The target is a bacterial type II toxin-antitoxin system toxin of the RelE/ParE family.

Target sequence: MHFKDSKAQLFWLSLGSKQGLYPGIARILMRKLRMLDAARQLYDLREPPGNKFKALHGDRRGQFSIRVNAQYRICFNWSEEGARNIEVLDYHH

Starting nanobody, numbered sequentially along the chain: QVQLQESGGGLVQPGGSLRLSCAASGSRFDGNAMGWYRQPPGKQREWVATILSTGITYYADSVKGRFAISRDNAKNTVYLQMNDLKPEDTAVYYCNARGYREFSWGQGTQVTVSS

All structures and effects described here are predictions from models, and none has been checked by experiment.

The first variant makes two swaps in the binder's CDR2, Thr50Glu and Tyr58Gln. Thr50 rests against target Leu13, and Tyr58 against target Leu10. Predicted affinity decreases, and the variant has no reliable binding pose. Both leucines belong to a target helix, and their nonpolar side chains are probably poor partners for a carboxylate and an amide. The starting design remains the baseline.

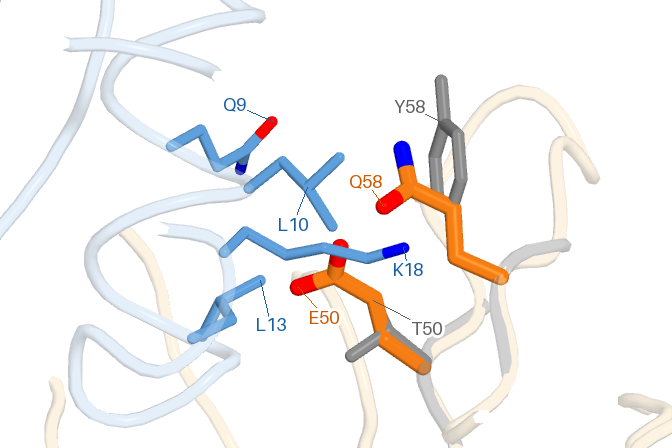
Thr50Glu and Tyr58Gln laid onto the earlier pose near target Leu10 and Leu13, with old side chains gray, new ones orange and target residues blue. Each close-up shows one of several predicted models, with close polar atoms joined by dashes; the text counts only contacts that most of the models share.

Next come Arg98Tyr, Tyr100Pro and Phe103Met, all in CDR3. Arg98 lies against target Trp12 and Leu13, with a backbone hydrogen bond to Trp12. Tyr100 grazes target Met1 and Glu81, and Phe103 has no steady contact. Together the swaps are expected to enhance affinity, and this variant becomes the baseline. Tyr98 packs against target Leu13, Pro100 has no steady partner, and Met103 brushes target Trp12, while binder Gly99 loses its backbone hydrogen bond to target Met1. An aromatic ring plausibly suits the leucine better than a charged side chain does, and proline may stiffen the loop, but their contributions cannot be separated.

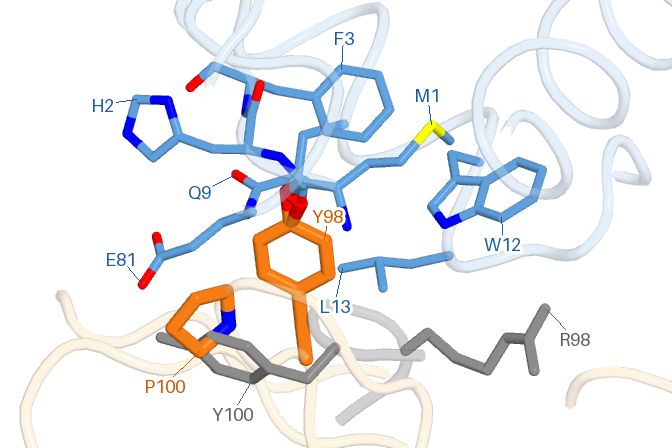
Arg98Tyr and Tyr100Pro near target Met1, Trp12 and Leu13, with the old binder laid onto the new pose.

Ala33Pro in CDR1 is then combined with Tyr58Gln and the reversion Tyr98Arg. Ala33 lightly touches target Gln9 and Leu13, while the tyrosines cover target Leu10 and Leu13. Predicted affinity decreases sharply, with no dependable pose. Two rings leave the helix at once, and proline may also distort CDR1.

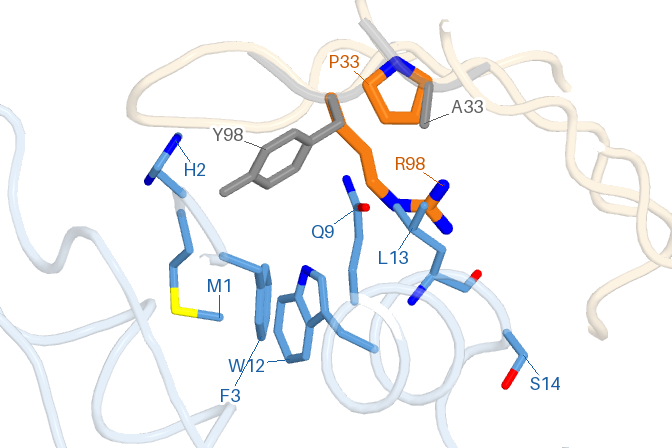
Ala33Pro and Tyr98Arg laid onto the earlier pose near target Gln9, Trp12 and Leu13.

Another variant joins Ala33Ile and Tyr98Arg, both beside target Leu13, with Ile56Arg at a CDR2 position that has no steady contact. This combination is expected to reduce affinity. Ile33 does pack against target Leu13, but Arg98 only skims target Trp12 and Leu13, and Arg56 finds no partner. The added isoleucine contact apparently fails to make up for the missing ring.

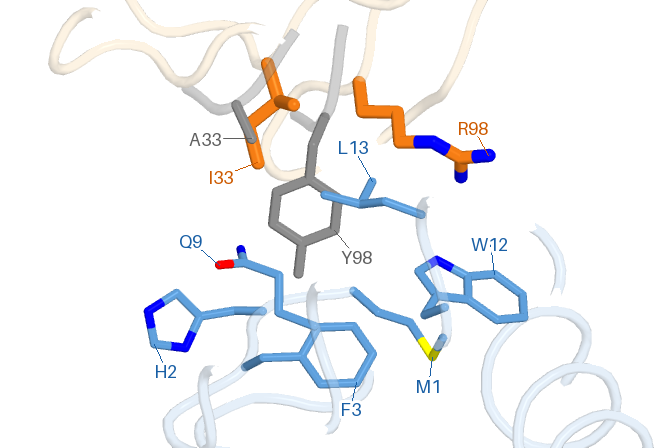
Ala33Ile and Tyr98Arg near target Gln9, Trp12 and Leu13.

The following swaps are Ala33Gly, Gly99Asn and Arg101Tyr. Ala33 and Gly99 make light contacts, with the target helix and target Met1 respectively. In this baseline, CDR3's Arg101 lies against target Glu81 and hydrogen-bonds to its backbone. A large decrease in affinity is predicted, and the binder cannot be placed with confidence. The two glycine changes could alter the loops' conformations, but without a pose the cause stays open.

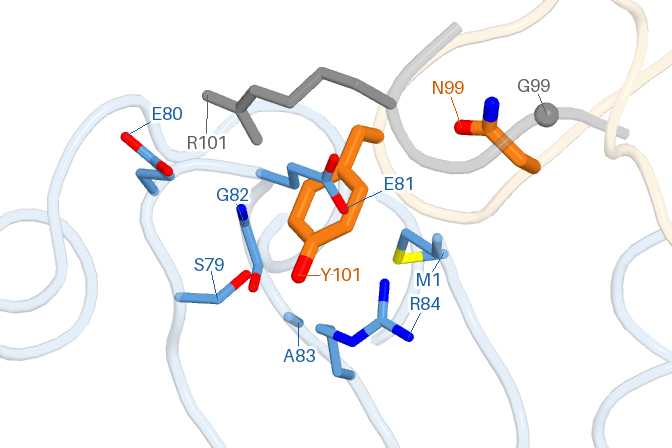
Gly99Asn and Arg101Tyr laid onto the earlier pose near target Met1, Glu81 and Arg84.

Ala33Ile and Tyr98Arg, flanking target Leu13, return alongside Arg28Leu, which replaces a CDR1 residue with no steady contact. The set is expected to reduce affinity greatly, and no convincing pose emerges. The same pair fared less badly with Ile56Arg, a difference the contacts do not explain.

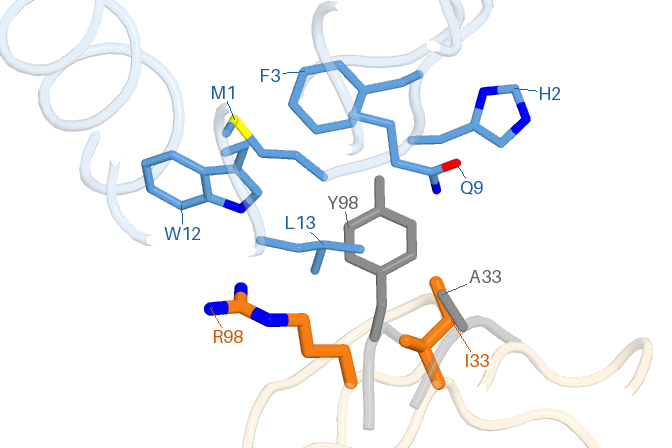
Ala33Ile and Tyr98Arg near target Phe3, Trp12 and Leu13.

Tyr98Ile and Arg101Asn change the CDR3 residues that meet target Leu13 and Glu81. Here predicted affinity decreases. Ile98 and Asn101 keep those partners, but the hydrogen bond to the Glu81 backbone disappears. Either that loss or the smaller side chains could be responsible.

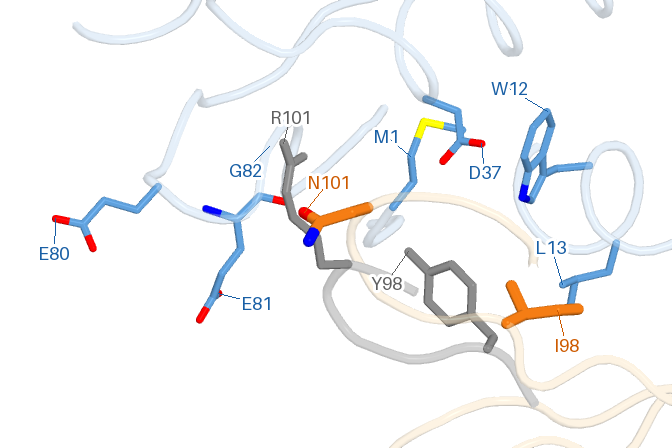
Tyr98Ile and Arg101Asn near target Leu13 and Glu81.

Asp30Ser, at a CDR1 position without steady contact, is paired with Tyr98Arg, which takes the ring off target Leu13. The pair is expected to reduce affinity and yields no trustworthy pose. Since only the tyrosine has a steady partner, its loss is the likelier cause, although Asp30 could matter indirectly.

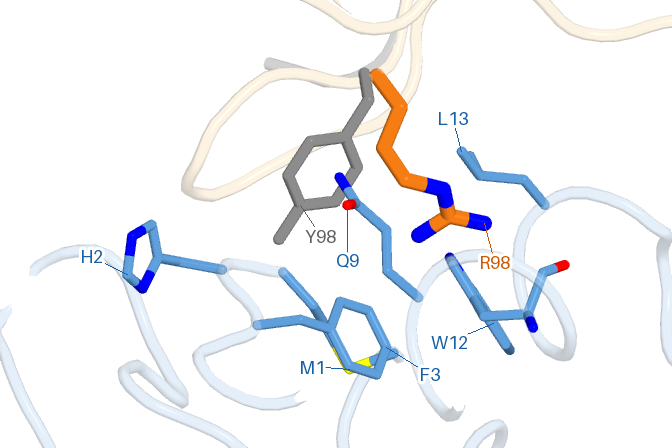
Tyr98Arg laid onto the earlier pose near target Trp12 and Leu13.

Tyr58Leu, Tyr98Thr and Arg101Lys alter the binder's contacts with target Leu10, Leu13 and Glu81, respectively. Predicted affinity decreases steeply, and the pose is uncertain. Leucine keeps a nonpolar side chain at position 58 and lysine keeps the charge at 101, but all three replacements are smaller and may cover too little surface.

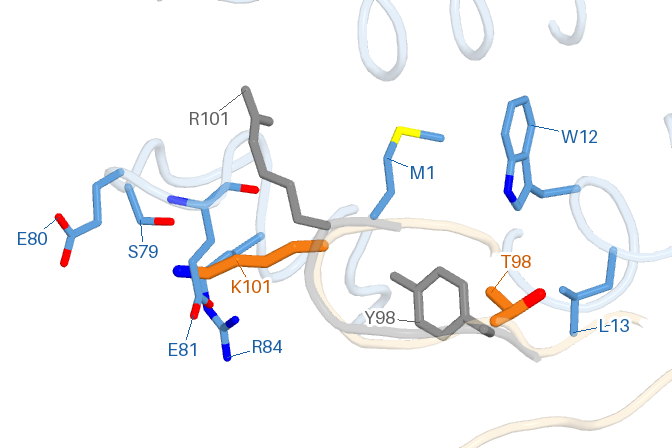
Tyr98Thr and Arg101Lys laid onto the earlier pose near target Leu13 and Glu81.

The same three contacts are changed by Tyr58Ile, Tyr98Leu and Arg101Glu. This is expected to reduce affinity substantially, again without a settled pose. Aliphatic side chains may be poor substitutes for the broad rings, and a glutamate at binder position 101 could repel target Glu81.

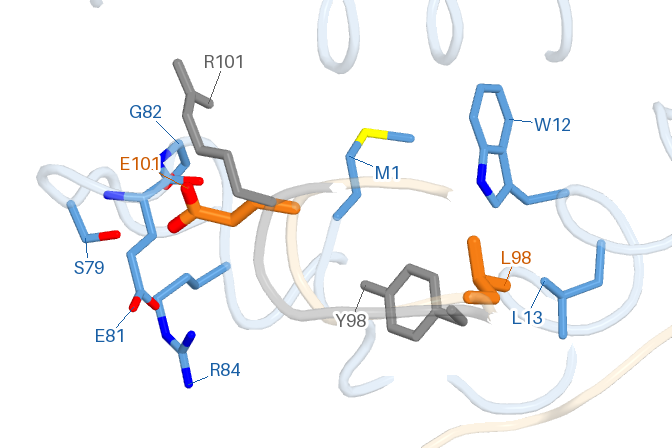
Tyr98Leu and Arg101Glu laid onto the earlier pose near target Leu13 and Glu81.

Phe29Ser, Ile56Arg and Gly99Phe place one swap in each CDR. Phe29 and Ile56 have no steady contacts, and Gly99 only grazes target Met1. Predicted affinity increases, so all three swaps enter the baseline. Ser29 and Arg56 still lack partners, while Phe99 forms a backbone-to-backbone hydrogen bond with target Met1. In this new baseline, binder Tyr98 also lies against target Met1, His2 and Phe3 and hydrogen-bonds to their backbone. The gain may come from how CDR3 sits against the target's N-terminus, since the new phenylalanine ring shows no packing of its own.

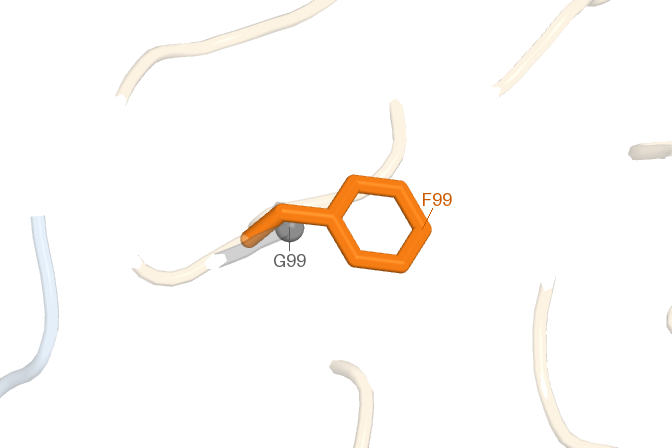
Gly99Phe, with no target residue close enough to be drawn.

A further variant carries Tyr98Arg, Phe99Ala and Glu102Ile. Tyr98 bridges the target's N-terminus and Leu13, Phe99 bonds to target Met1, and CDR3's Glu102 has no steady partner. The swaps are expected to reduce affinity. Arg98 holds no steady contact, Ala99 merely brushes target Met1 and Trp12, and Ile102 brushes target Ala38. Losing the hydrogen bonds to the N-terminus is a likely reason.

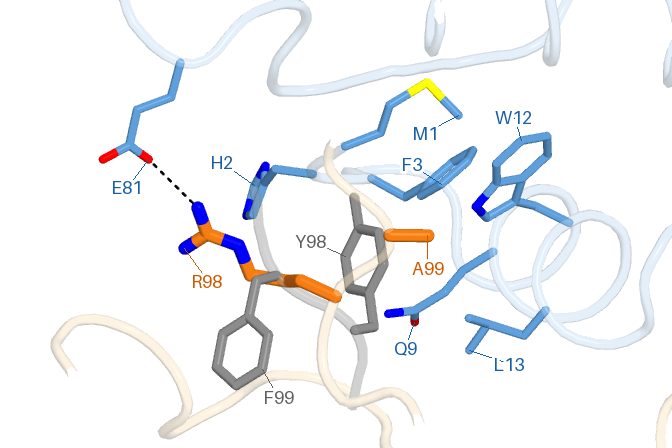
Tyr98Arg and Phe99Ala near target Met1, His2, Phe3 and Leu13.

Tyr98Arg and Phe99Gly return both of these residues facing the target's N-terminus to their starting identities. Predicted affinity decreases markedly, and no clear pose remains. Every variant that restores Arg98 has lost ground, which points to the tyrosine, although it is never swapped alone.

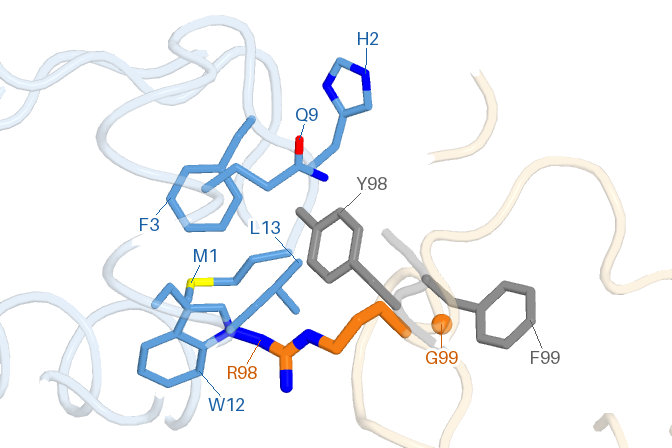
Tyr98Arg and Phe99Gly near target Met1, Phe3 and Leu13.

In CDR2, Thr50Asn, Leu52Val and Tyr59Val replace residues that now make only light contacts: Thr50 with target Leu13, Leu52 with target Gln9 and Leu13, and Tyr59 with target Lys18. The modelled result is a decrease in affinity. Asn50 packs against target Leu13, Val52 keeps its light contacts, and Val59 has none. Elsewhere, binder Trp47 and Tyr58 gain target Leu10 and Leu13, respectively, and binder Asp61 forms a salt bridge with target Lys18. However, framework Tyr37 stops packing against target Leu13, and binder Tyr98 loses its bond to target Phe3. The binder seems to shift, and the new contacts apparently do not repay the old ones.

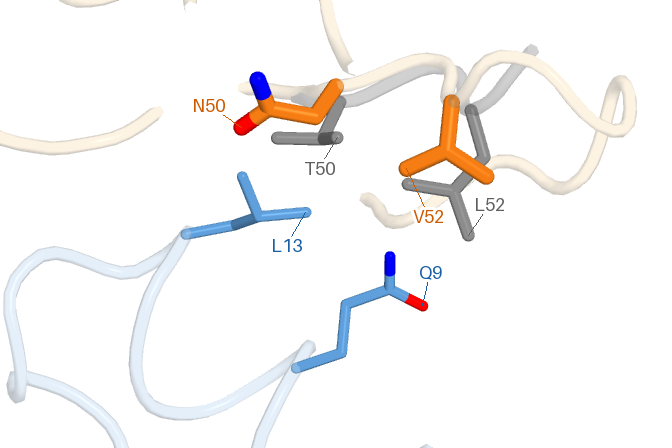
Thr50Asn and Leu52Val near target Gln9 and Leu13, with the old binder laid onto the new pose.

Phe99Gly is next paired with Met103Leu. Phe99 bonds to the backbone of target Met1, and Met103 now packs against target Trp12. These swaps are expected to reduce affinity. Gly99 keeps the hydrogen bond, so that bond does not require phenylalanine, while Leu103 only skims target Trp12 and Leu15. The branched leucine may fit the indole less well than flexible methionine, or glycine may loosen the loop.

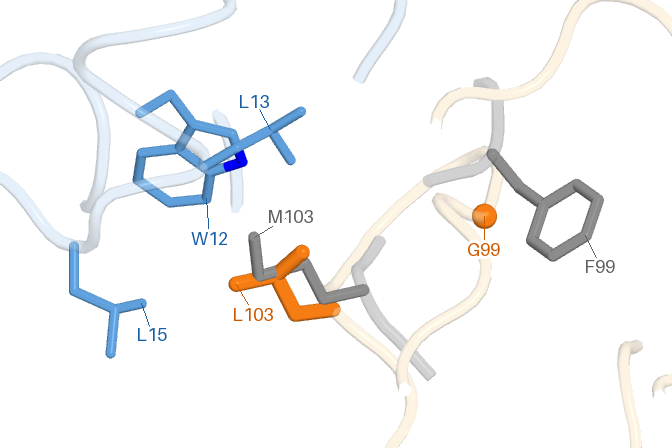
Phe99Gly and Met103Leu near target Trp12, Leu13 and Leu15.

Tyr58Trp, Tyr59Met and Arg101Phe follow. Tyr58 covers target Leu10, Tyr59 grazes target Lys18, and Arg101 rests on target Glu81. Predicted affinity is essentially unchanged, and the baseline stays. Trp58 and Met59 keep the same partners, while Phe101 spreads across target Met1, His2, Glu81, Gly82, Ala83 and Arg84. Binder Tyr98 loses its bond to target Phe3. That loss, or a cost from the CDR2 swaps, may offset the broader packing.

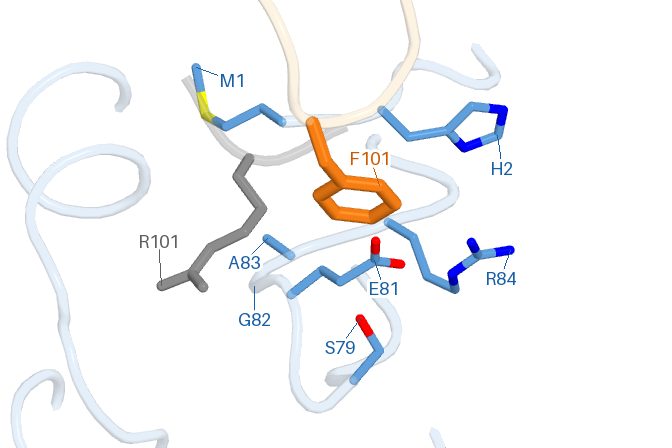
Arg101Phe near target Met1, His2 and the loop from Glu81 to Arg84.

Met34Leu, at a CDR1 position with no steady contact, accompanies Arg101Phe, which again replaces the arginine resting on target Glu81. Predicted affinity increases, and both swaps are kept. Leu34 has no steady partner. Phe101 packs against the same six target residues and adds a backbone-to-backbone hydrogen bond with target Met1, although binder Tyr98 again loses its bond to target Phe3. A flat ring appears to suit the surface between the target's N-terminus and this loop, where glycine and alanine leave room. Because Arg101Phe brought no net gain with other partners, Leu34 may also help indirectly.

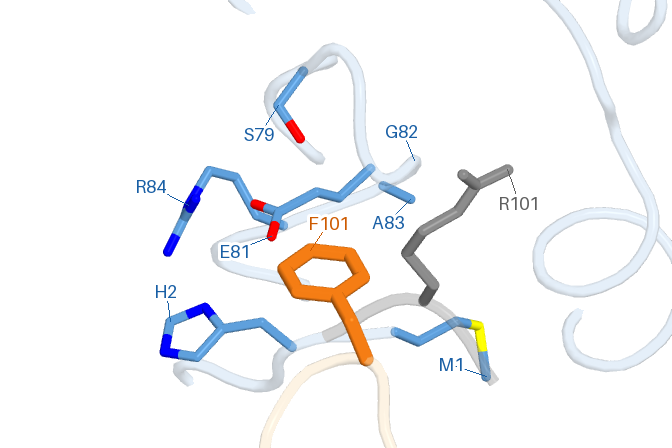
Arg101Phe beside target Met1, His2, Glu81, Gly82, Ala83 and Arg84.

This design is the best of the run, carrying Phe29Ser, Met34Leu, Ile56Arg, Arg98Tyr, Gly99Phe, Tyr100Pro, Arg101Phe and Phe103Met. Its predicted affinity is far higher than that of the starting nanobody, though its modelled interface is only moderately confident.

Final sequence: QVQLQESGGGLVQPGGSLRLSCAASGSRSDGNALGWYRQPPGKQREWVATILSTGRTYYADSVKGRFAISRDNAKNTVYLQMNDLKPEDTAVYYCNAYFPFEMSWGQGTQVTVSS

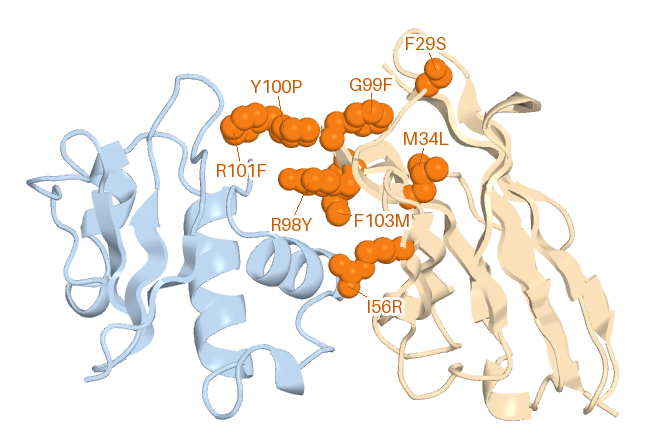
The final complex, with the target pale blue, the binder pale orange and side chains that differ from the start shown as orange spheres.

For this target, the predictions favor aromatic side chains over two neighboring surfaces. On the helix and the residues just after it, binder Tyr58 covers target Leu10, and tryptophan appears tolerable in its place. Framework Tyr37 packs against target Leu13 and Leu15 and hydrogen-bonds to the Leu13 backbone, while framework Trp47 meets target Ser14 and Lys18. Binder Tyr98 links the helix to the N-terminus, combining a ring against target Leu13 with a hydrogen bond to the Met1 backbone. On the second surface, binder Pro100 rests on target His2, and binder Phe101 spans the N-terminus and the loop from Glu81 to Arg84.

The predictions also favor a CDR3 backbone able to hydrogen-bond with target Met1. They disfavor arginine or smaller nonaromatic residues at binder position 98, nonaromatic residues at 58, and probably negative charge at 50 or 101, though all of these were tried only in combination. Binder Lys64 remains close to target Lys18, a potentially repulsive pairing that no variant addresses.